# Mutating a minibinder against a universal stress protein

The target is a universal stress protein.

Target sequence: MYQKIMVALDGSDISKRGLAEAIKIAKATRGRVHAVYVVDKSVVFSYAGHFDPNALLEGFRDDGRKALAEAEQALAAAQVPGDAELFETAGIGEEVAQALERCAKSNGADLVVLGTHGRRGVRRVVLGSVAERFLRASHCPVLLVRGDEAEHQVQV

Starting binder sequence: MSEAYRRFLEALERLFDANPDAAELILPEYLLPDISPEEERRDLGEVEREEFPAADGRIVRVVRIDREAFRAARQ

Here is the predicted structure of the unmutated complex.
Amino acid sequence: MYQKIMVALDGSDISKRGLAEAIKIAKATRGRVHAVYVVDKSVVFSYAGHFDPNALLEGFRDDGRKALAEAEQALAAAQVPGDAELFETAGIGEEVAQALERCAKSNGADLVVLGTHGRRGVRRVVLGSVAERFLRASHCPVLLVRGDEAEHQVQV
Amino acid sequence: MSEAYRRFLEALERLFDANPDAAELILPEYLLPDISPEEERRDLGEVEREEFPAADGRIVRVVRIDREAFRAARQ
């Protein structure tokens, strides 16, 4: 149980904390970690007419490759088996949560780790739309990892 | 206590002990072994249940297990 762990990365410090927690779980269970960064291709439609869509997408892909390279370094340093995958939504109709479900299913994940902006001392963490939508589509358990208030930045 | 439930509790304890930044585990209700309300409160602490409509109209039922409540119950 909890040996095929998938963690969702988005380049934020909260998602990096999720990776660190996934690594700790994999050590405890002698499992593996699959790190995934989802490029949401639907964002180019929000910027249509303001930017070159191909350049915008390649920028997001570059961000993803950087985050995944760091994840691979962390897995190697921790001597935890795993891999990292740049994953893209399948176009107009697929949301990030649905892409995560496809990835979790195809990799046989038995736990998905997601970061959240919930503060310590709040009675219950309100589910973010990605976590809720993922749970609607998947039967895979989700571990929510909090950011600390001291690490809460103005953009989050 | 069934073997499935014992293994679930052991896995959950390892997960939450290894992960001080974890807030909660959310799992489909059918993955929680059948237990009495007394066993649930004794072993898991205060859990929360939620329901969501799935895209196909089915109801998804989940159990939310809070790390701090679980650790307090297990002391």
């Amino acid at each position: 149980m909890y040996q095929k762990i998938m963690v969702a990365l988005d380049g934020s410090d909260i998602s990096k904390r999720g990776l660190a927690e996934a690594i700790k779980i994999a050590k405890a269970t002698r499992g593996r970690v699959h790190a995934v960064y989802v490029v949401d291709k639907s964002v180019v439609f929000s910027y249509a007419g303001h930017f070159d869509p191909n350049a915008l997408l390649e920028g997001f892909r570059d961000d993803g490759r950087k985050a995944l390279a760091e994840a691979e370094q962390a897995l190697a340093a921790a001597q935890v088996p795993g891999d990292a995958e740049l994953f893209e939504t399948a176009g107009i109709g697929e949301e990030v949560a649905q892409a995560l479900e496809r990835c979790a299913k195809s990799n046989g994940a038995d736990l998905v780790v997601l970061g959240t902006h919930g503060r310590r001392g709040v009675r219950r963490v309100v589910l973010g739309s990605v976590a809720e939508r993922f749970l609607r589509a998947s039967h895979c358990p989700v571990l929510l990892v909090r950011g600390d208030e001291a690490e809460h930045q103005v953009q989050v | 206590m069934s073997e499935a439930y014992r293994r679930f509790l052991e896995a959950l304890e390892r997960l939450f002990d290894a992960n001080p930044d974890a807030a909660e585990l959310i799992l489909p209700e059918y993955l929680l072994p059948d237990i009495s309300p007394e066993e649930e409160r004794r072993d898991l602490g205060e859990v929360e249940r939620e329901e969501f409509p799935a895209a196909d109209g089915r109801i998804v039922r989940v159990v939310r297990i809070d790390r701090e409540a679980f650790r307090a119950a297990r002391q």

All structures and changes in binding described here come from a computational model, and none has been observed experimentally.

## Trial 1: Ala23Val

Binder Ala23 sits in the first strand, where it makes a backbone hydrogen bond with target Leu144 and rests against target Arg146. With valine in its place, computed binding goes up, and the mutant becomes the incumbent, the best design so far and the basis for the next trial.

Val23 keeps the backbone bond and the Arg146 contact, and adds packing against target Val125 and Leu144. Valine suits a strand, and its branched side chain probably covers nonpolar surface that alanine cannot reach. The gain comes despite a lost contact between binder Ala11 and target Tyr2.

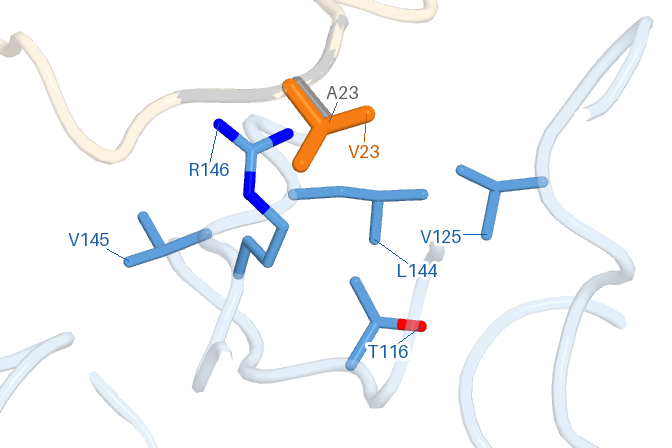
Ala23Val near target Val125, Leu144 and Arg146, with the old side chain in gray, the new one in orange and target residues in blue. In every panel, a dashed line is a polar contact in that particular model; a bond that most other predictions lack is treated as absent in the text.

## Trial 2: Asp21Asn

Binder Asp21, in the loop before the first strand, shares a backbone hydrogen bond with target Arg146 and lies against the target's own residue 21, a glutamate of like charge. Computed binding goes up sharply with asparagine, and the mutation joins Val23 in the incumbent.

Asn21 retains the backbone bond, forms a hydrogen bond to target Glu21 and packs against target Arg17. The likely explanation is that a neutral amide of nearly the same shape turns a repulsion into a favorable polar contact. Binder Asn19 also gains a hydrogen bond to the backbone of target Glu21, and binder Ala11 recovers its contact with target Tyr2.

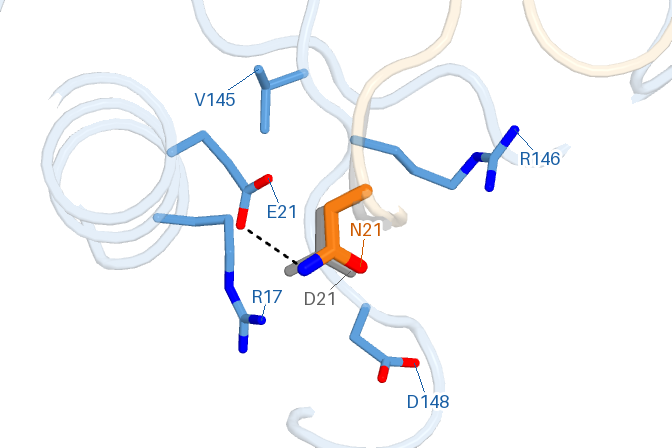
Asp21Asn with target Arg17, Glu21 and Arg146.

## Trial 3: Ile26Val

In the binder's first strand, Ile26 packs against target Leu135 and Leu144, while its backbone pairs with target Val142. Shortening it to valine makes computed binding go down, so Ile26 stays.

Val26 preserves the backbone bond and the Leu135 contact but no longer reaches Leu144, and binder Val23 loses its packing on that leucine too. Isoleucine's extra carbon appears to help fill the hydrophobic space beside the paired strands.

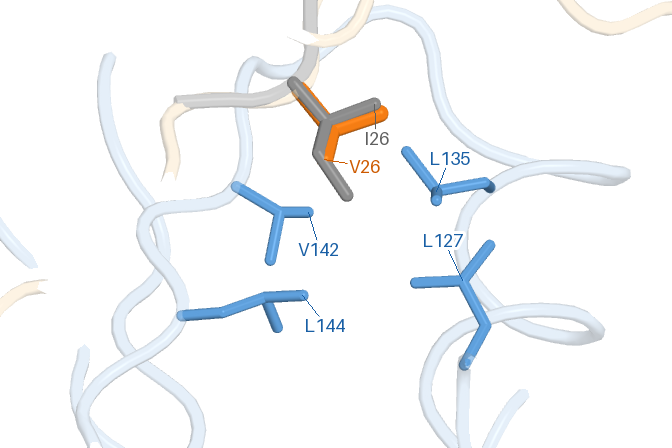
Ile26Val with target Leu127, Leu135, Val142 and Leu144.

## Trial 4: Asn19Phe/Tyr30Ala

Both mutations fall in binder loops. Asn19 hydrogen-bonds to target Glu21 and packs against it and Ile25, while Tyr30 lies against target His139 and hydrogen-bonds to it. Computed binding goes down for the pair, and neither is kept.

Phe19 touches target Lys24 and Ile25 but leaves Glu21, and Ala30 has no steady contact with the target. Binder Val23 picks up target Val145, but packing is lost between binder Asn21 and target Arg17, and between binder Val23 and Glu24 and target Leu144. A bulky ring at 19 or the missing ring at 30 could be responsible, and this trial cannot separate them.

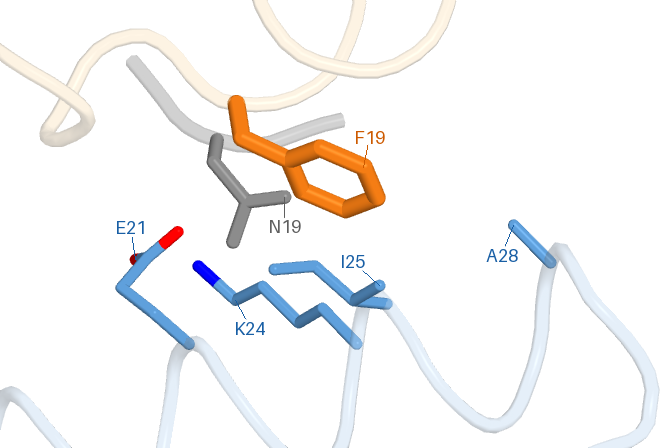
Asn19Phe with target Glu21, Lys24, Ile25 and Ala28.

## Trial 5: Pro20Ala

Binder Pro20, in the loop after the first helix, only grazes target Glu21 and Lys24. With alanine here, computed binding goes down, and the incumbent keeps its proline.

Ala20 still brushes Glu21, but neighboring binder Asn19 loses its hydrogen bonds to that residue. Proline restricts the backbone, so its value may lie in holding the loop in shape more than in any contact of its own.

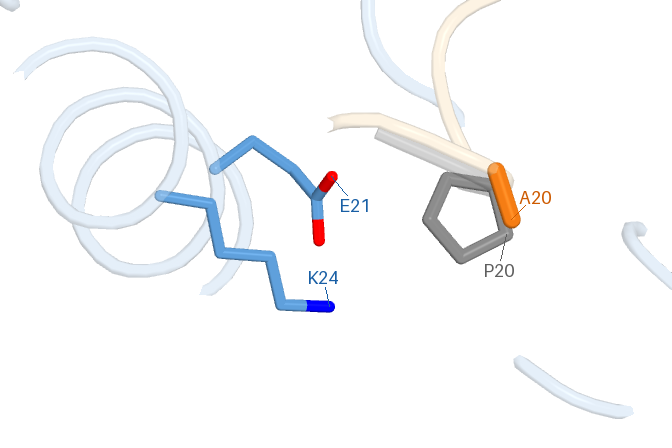
Pro20Ala beside target Glu21 and Lys24.

## Trial 6: Ala22Leu

Binder Ala22, just ahead of the first strand, packs against target Leu143. Leucine sends computed binding down steeply and is discarded.

The model cannot place this mutant on the target with confidence, so there are no new contacts to interpret. Ala22 lies between residues that both make backbone hydrogen bonds to the target, and a plausible reading is that the chains run too close here to admit a large side chain.

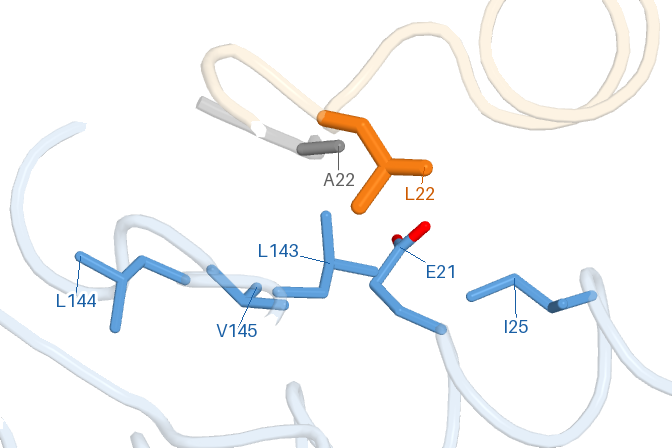
Ala22Leu with target Glu21, Ile25 and Leu143.

## Trial 7: Ala69Tyr

Ala69 lies in the binder's third helix and has no consistent contact with the target. Computed binding is essentially unchanged by tyrosine, and the incumbent stands.

Tyr69 hydrogen-bonds to target Arg123 and packs against target Arg124, while binder Asn19 loses its hydrogen bonds to target Glu21. These changes may offset each other, or contacts with flexible arginines at the rim may simply be worth little.

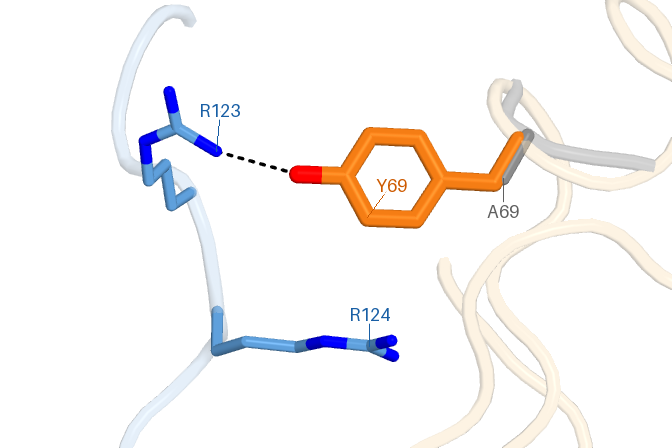
Ala69Tyr near target Arg123 and Arg124.

## Trial 8: Asn19Tyr

This trial changes binder Asn19 alone, the loop residue that hydrogen-bonds to target Glu21 and touches Ile25. Computed binding goes down by a wide margin, and the tyrosine is not carried forward.

Tyr19 packs only against target Lys24. Although binder Ala22 now touches target Glu21, binder Leu15 leaves target Leu143, and binder Asn21 loses its Arg17 contact and its hydrogen bond to Glu21. The ring seems too large for the site and probably displaces the surrounding segment, which would also fit the result with Phe19.

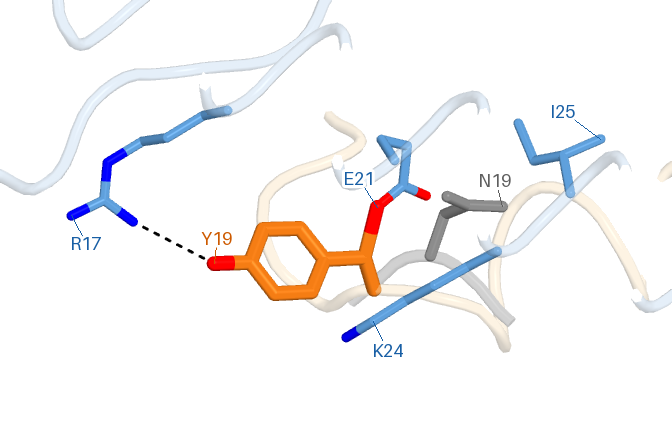
Asn19Tyr with target Arg17, Glu21, Lys24 and Ile25.

## Trial 9: Ala69Lys

Binder Ala69, which makes no lasting target contact from the third helix, now becomes lysine. Computed binding goes down, and alanine remains.

Lys69 finds no steady partner, and binder Asn19 again loses its hydrogen bonds to target Glu21. That loss also occurs with Tyr69, so the contacts do not readily explain the drop. A positive charge near target Arg123 and Arg124 may be unfavorable.

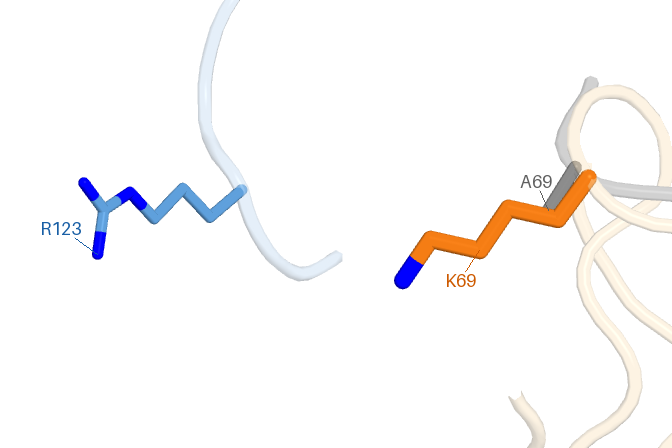
Ala69Lys near target Arg123.

## Trial 10: Glu50Asp/Asp66Gly

Binder Glu50, in the second strand, skims target Leu127, and binder Asp66, in the third, makes only slight contact with target Arg123 in the incumbent. Together the mutations leave computed binding about where it was, and neither is adopted.

Asp50 forms a salt bridge with target Arg124, Gly66 has no steady target contact, and binder Asn21 stops packing against target Glu21. The new bridge may be balanced by the removal of another acid near the same basic loop, though the separate effects are unknown.

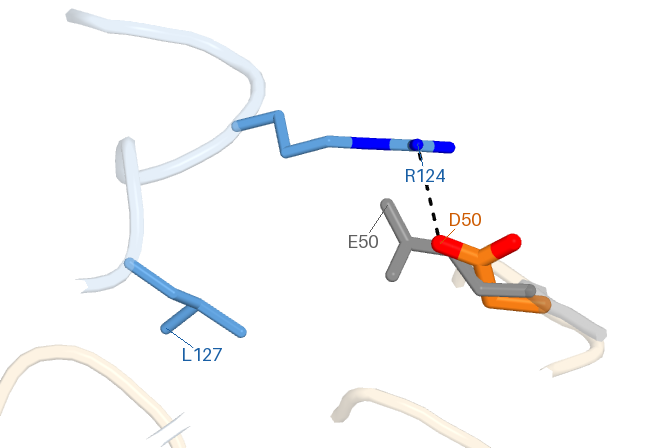
Glu50Asp with target Arg124 and Leu127.

## Trial 11: Ala11Ser

From the binder's first helix, Ala11 rests on target Met1 and Tyr2. Serine makes no appreciable difference to computed binding, so the incumbent retains alanine.

Ser11 touches the same residues, and its hydroxyl gains no hydrogen bond to the target. Either small side chain appears adequate against the start of the target chain.

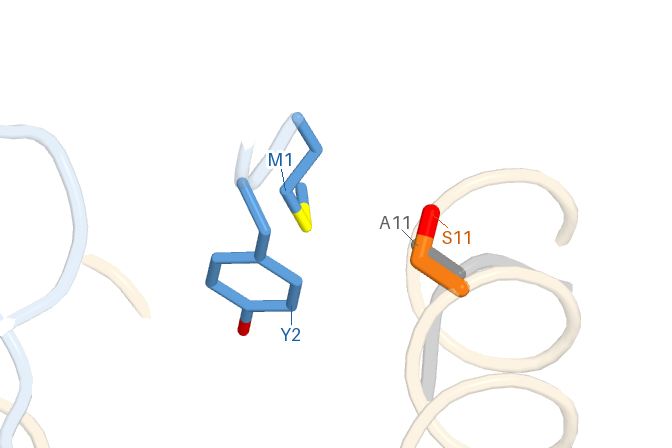
Ala11Ser against target Met1 and Tyr2.

## Trial 12: Asn21Lys/Pro53Gln

Binder Asn21 packs against target Arg17 and Glu21, hydrogen-bonds to the latter and pairs its backbone with Arg146. Binder Pro53, in the second strand, lightly touches target Arg136. With both mutated, computed binding goes down, and the incumbent is unchanged.

Lys21 keeps the packing and the backbone bond, but loses the hydrogen bond to Glu21 without forming a salt bridge. The Gln53 backbone hydrogen-bonds to Arg136. Elsewhere, binder Phe8 reaches target Met1 and binder Glu48 gains a salt bridge with target Arg123. Lysine may sit poorly beside target Arg17 and Arg146, but removing the proline could equally be the cause.

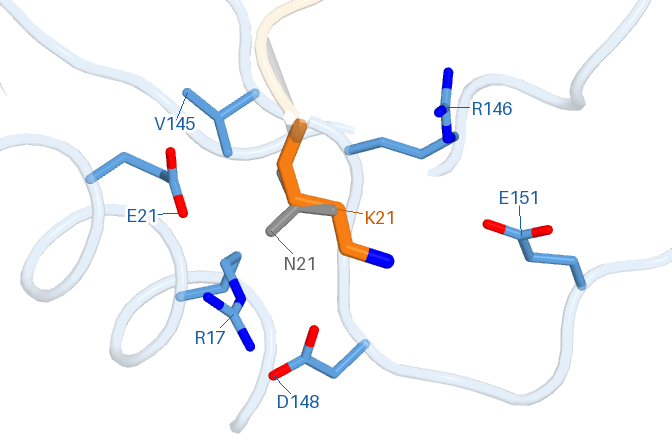
Asn21Lys with target Arg17, Glu21, Arg146 and Asp148.

## Trial 13: Arg64Gly

Arg64, in the binder's third strand, hydrogen-bonds to the backbone of target Val125 and packs against target Leu127. Computed binding goes down heavily with glycine, so the arginine stays.

Gly64 makes no steady contact with the target. Farther away, binder Asn19 loses its hydrogen bonds to target Glu21, and binder Asn21 leaves target Arg17. The long arginine probably anchors the target loop, and glycine may also destabilize the binder's sheet.

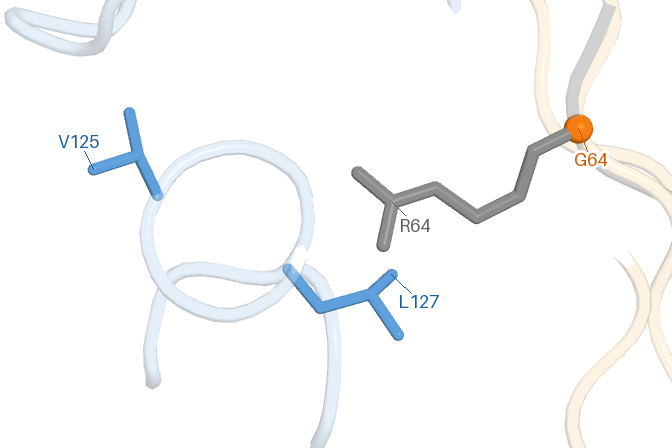
Arg64Gly with target Val125 and Leu127.

## Trial 14: Phe52Val

Binder Phe52 projects from the second strand onto target Arg136, a helix residue. Replacing it with valine drives computed binding far down, and the mutation is dropped.

Val52 still touches Arg136, and the only packing lost is between binder Val23 and target Leu144. The contacts say little about so large a fall. A short side chain that branches close to the backbone may leave the space against the target helix underfilled.

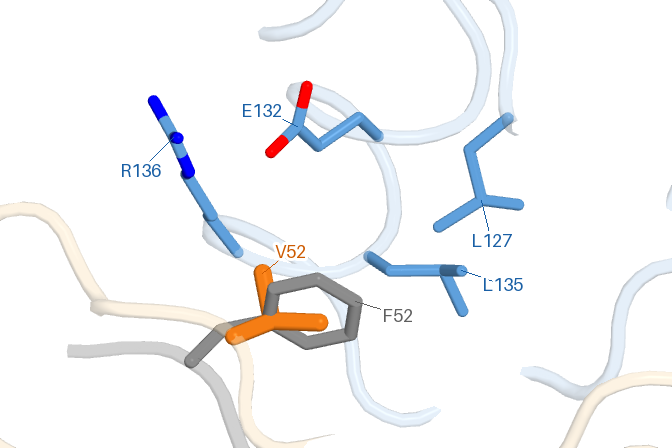
Phe52Val with target Leu127, Glu132, Leu135 and Arg136.

## Trial 15: Tyr30Arg/Phe52Leu

In the incumbent, binder Tyr30 packs against and hydrogen-bonds to target His139, and binder Phe52 lies on target Arg136. Computed binding goes up with this pair, and both mutations enter the incumbent.

Arg30 only brushes His139 in this model, whereas Leu52 packs against target Glu132, Leu135 and Arg136. Binder Asn21 loses its contact with target Arg17. Leucine reaches farther than valine and is more flexible in shape than an aromatic ring, so it may fit the helix better. Neither mutation is tested alone, however, so the gain belongs to the pair.

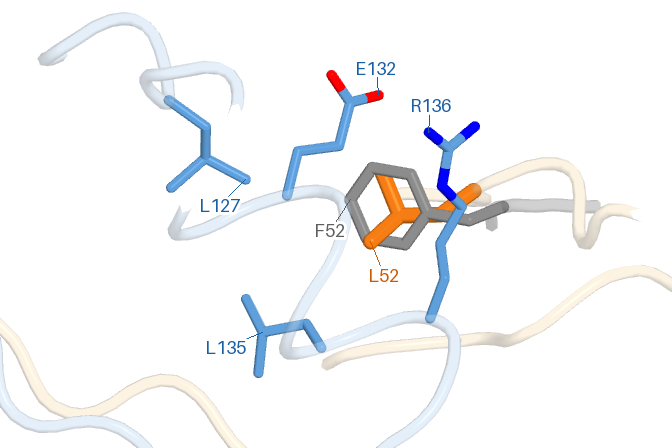
Phe52Leu with target Leu127, Glu132, Leu135 and Arg136.

## Trial 16: Asn19Ser

Binder Asn19 hydrogen-bonds to target Glu21, including its backbone, and packs against Glu21 and Ile25. With serine, computed binding goes up, and this design becomes the incumbent.

Ser19 gives up those hydrogen bonds and packs only against Ile25. The binder's first helix gains contacts, with Arg14 on target Thr29 and Ala18 on target Ile25. Alongside the phenylalanine and tyrosine results, this suggests that size matters more here than bonding to Glu21, with a smaller residue letting the helix settle against the target.

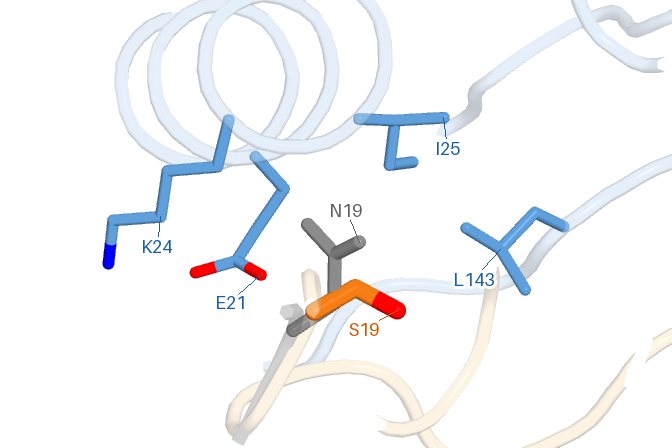
Asn19Ser with target Glu21, Lys24, Ile25 and Leu143.

## The final design

The best design overall carries Asn19Ser/Asp21Asn/Ala23Val/Tyr30Arg/Phe52Leu. Its computed binding is far above that of the starting binder, and its interface is modelled with confidence.

Final binder sequence: MSEAYRRFLEALERLFDASPNAVELILPERLLPDISPEEERRDLGEVEREELPAADGRIVRVVRIDREAFRAARQ

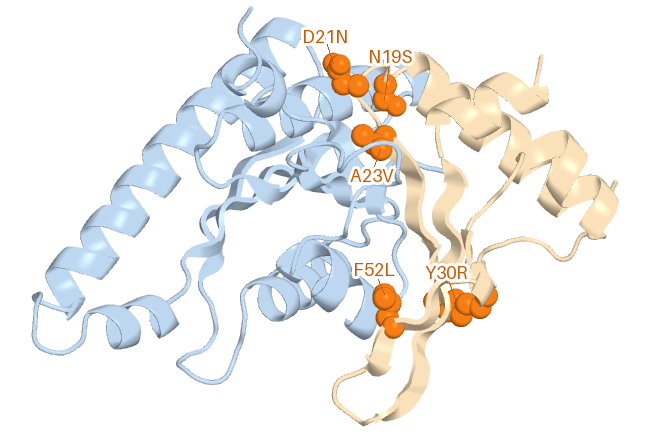
The final complex, with the target in pale blue, the binder in pale orange and side chains that differ from the start as orange spheres.

## What this target wants from a binder

The predictions favor a binder strand that pairs with the target's, through backbone hydrogen bonds from binder residues 21, 23, 24 and 26 to target Arg146, Leu144 and Val142. Hydrophobic side chains of sufficient reach support this pairing: valine does better than alanine at 23, and isoleucine better than valine at 26. Binder Leu15 and Leu25 cover target Leu143, and Leu27 and Leu31 cover target Pro141, though none of these leucines is varied here.

In the binder loop leading into that strand, the model prefers small residues at 19 and 22, proline at 20, and a neutral amide at 21 facing target Glu21. On the other side of the interface, it favors leucine or phenylalanine at binder position 52 against the target helix bearing Arg136, and the long Arg64 against target Val125 and Leu127. Leu52 is supported only in combination with Arg30, which hydrogen-bonds to target His139 in the final model.

The predictions argue against an aromatic ring at binder position 19, an acid at 21, bulk at 22, valine at 52, glycine at 64 and lysine at 69. New polar contacts with target Arg123 and Arg124 bring no net computed gain in these trials, whereas relieving a charge clash and matching side-chain size to the available space do.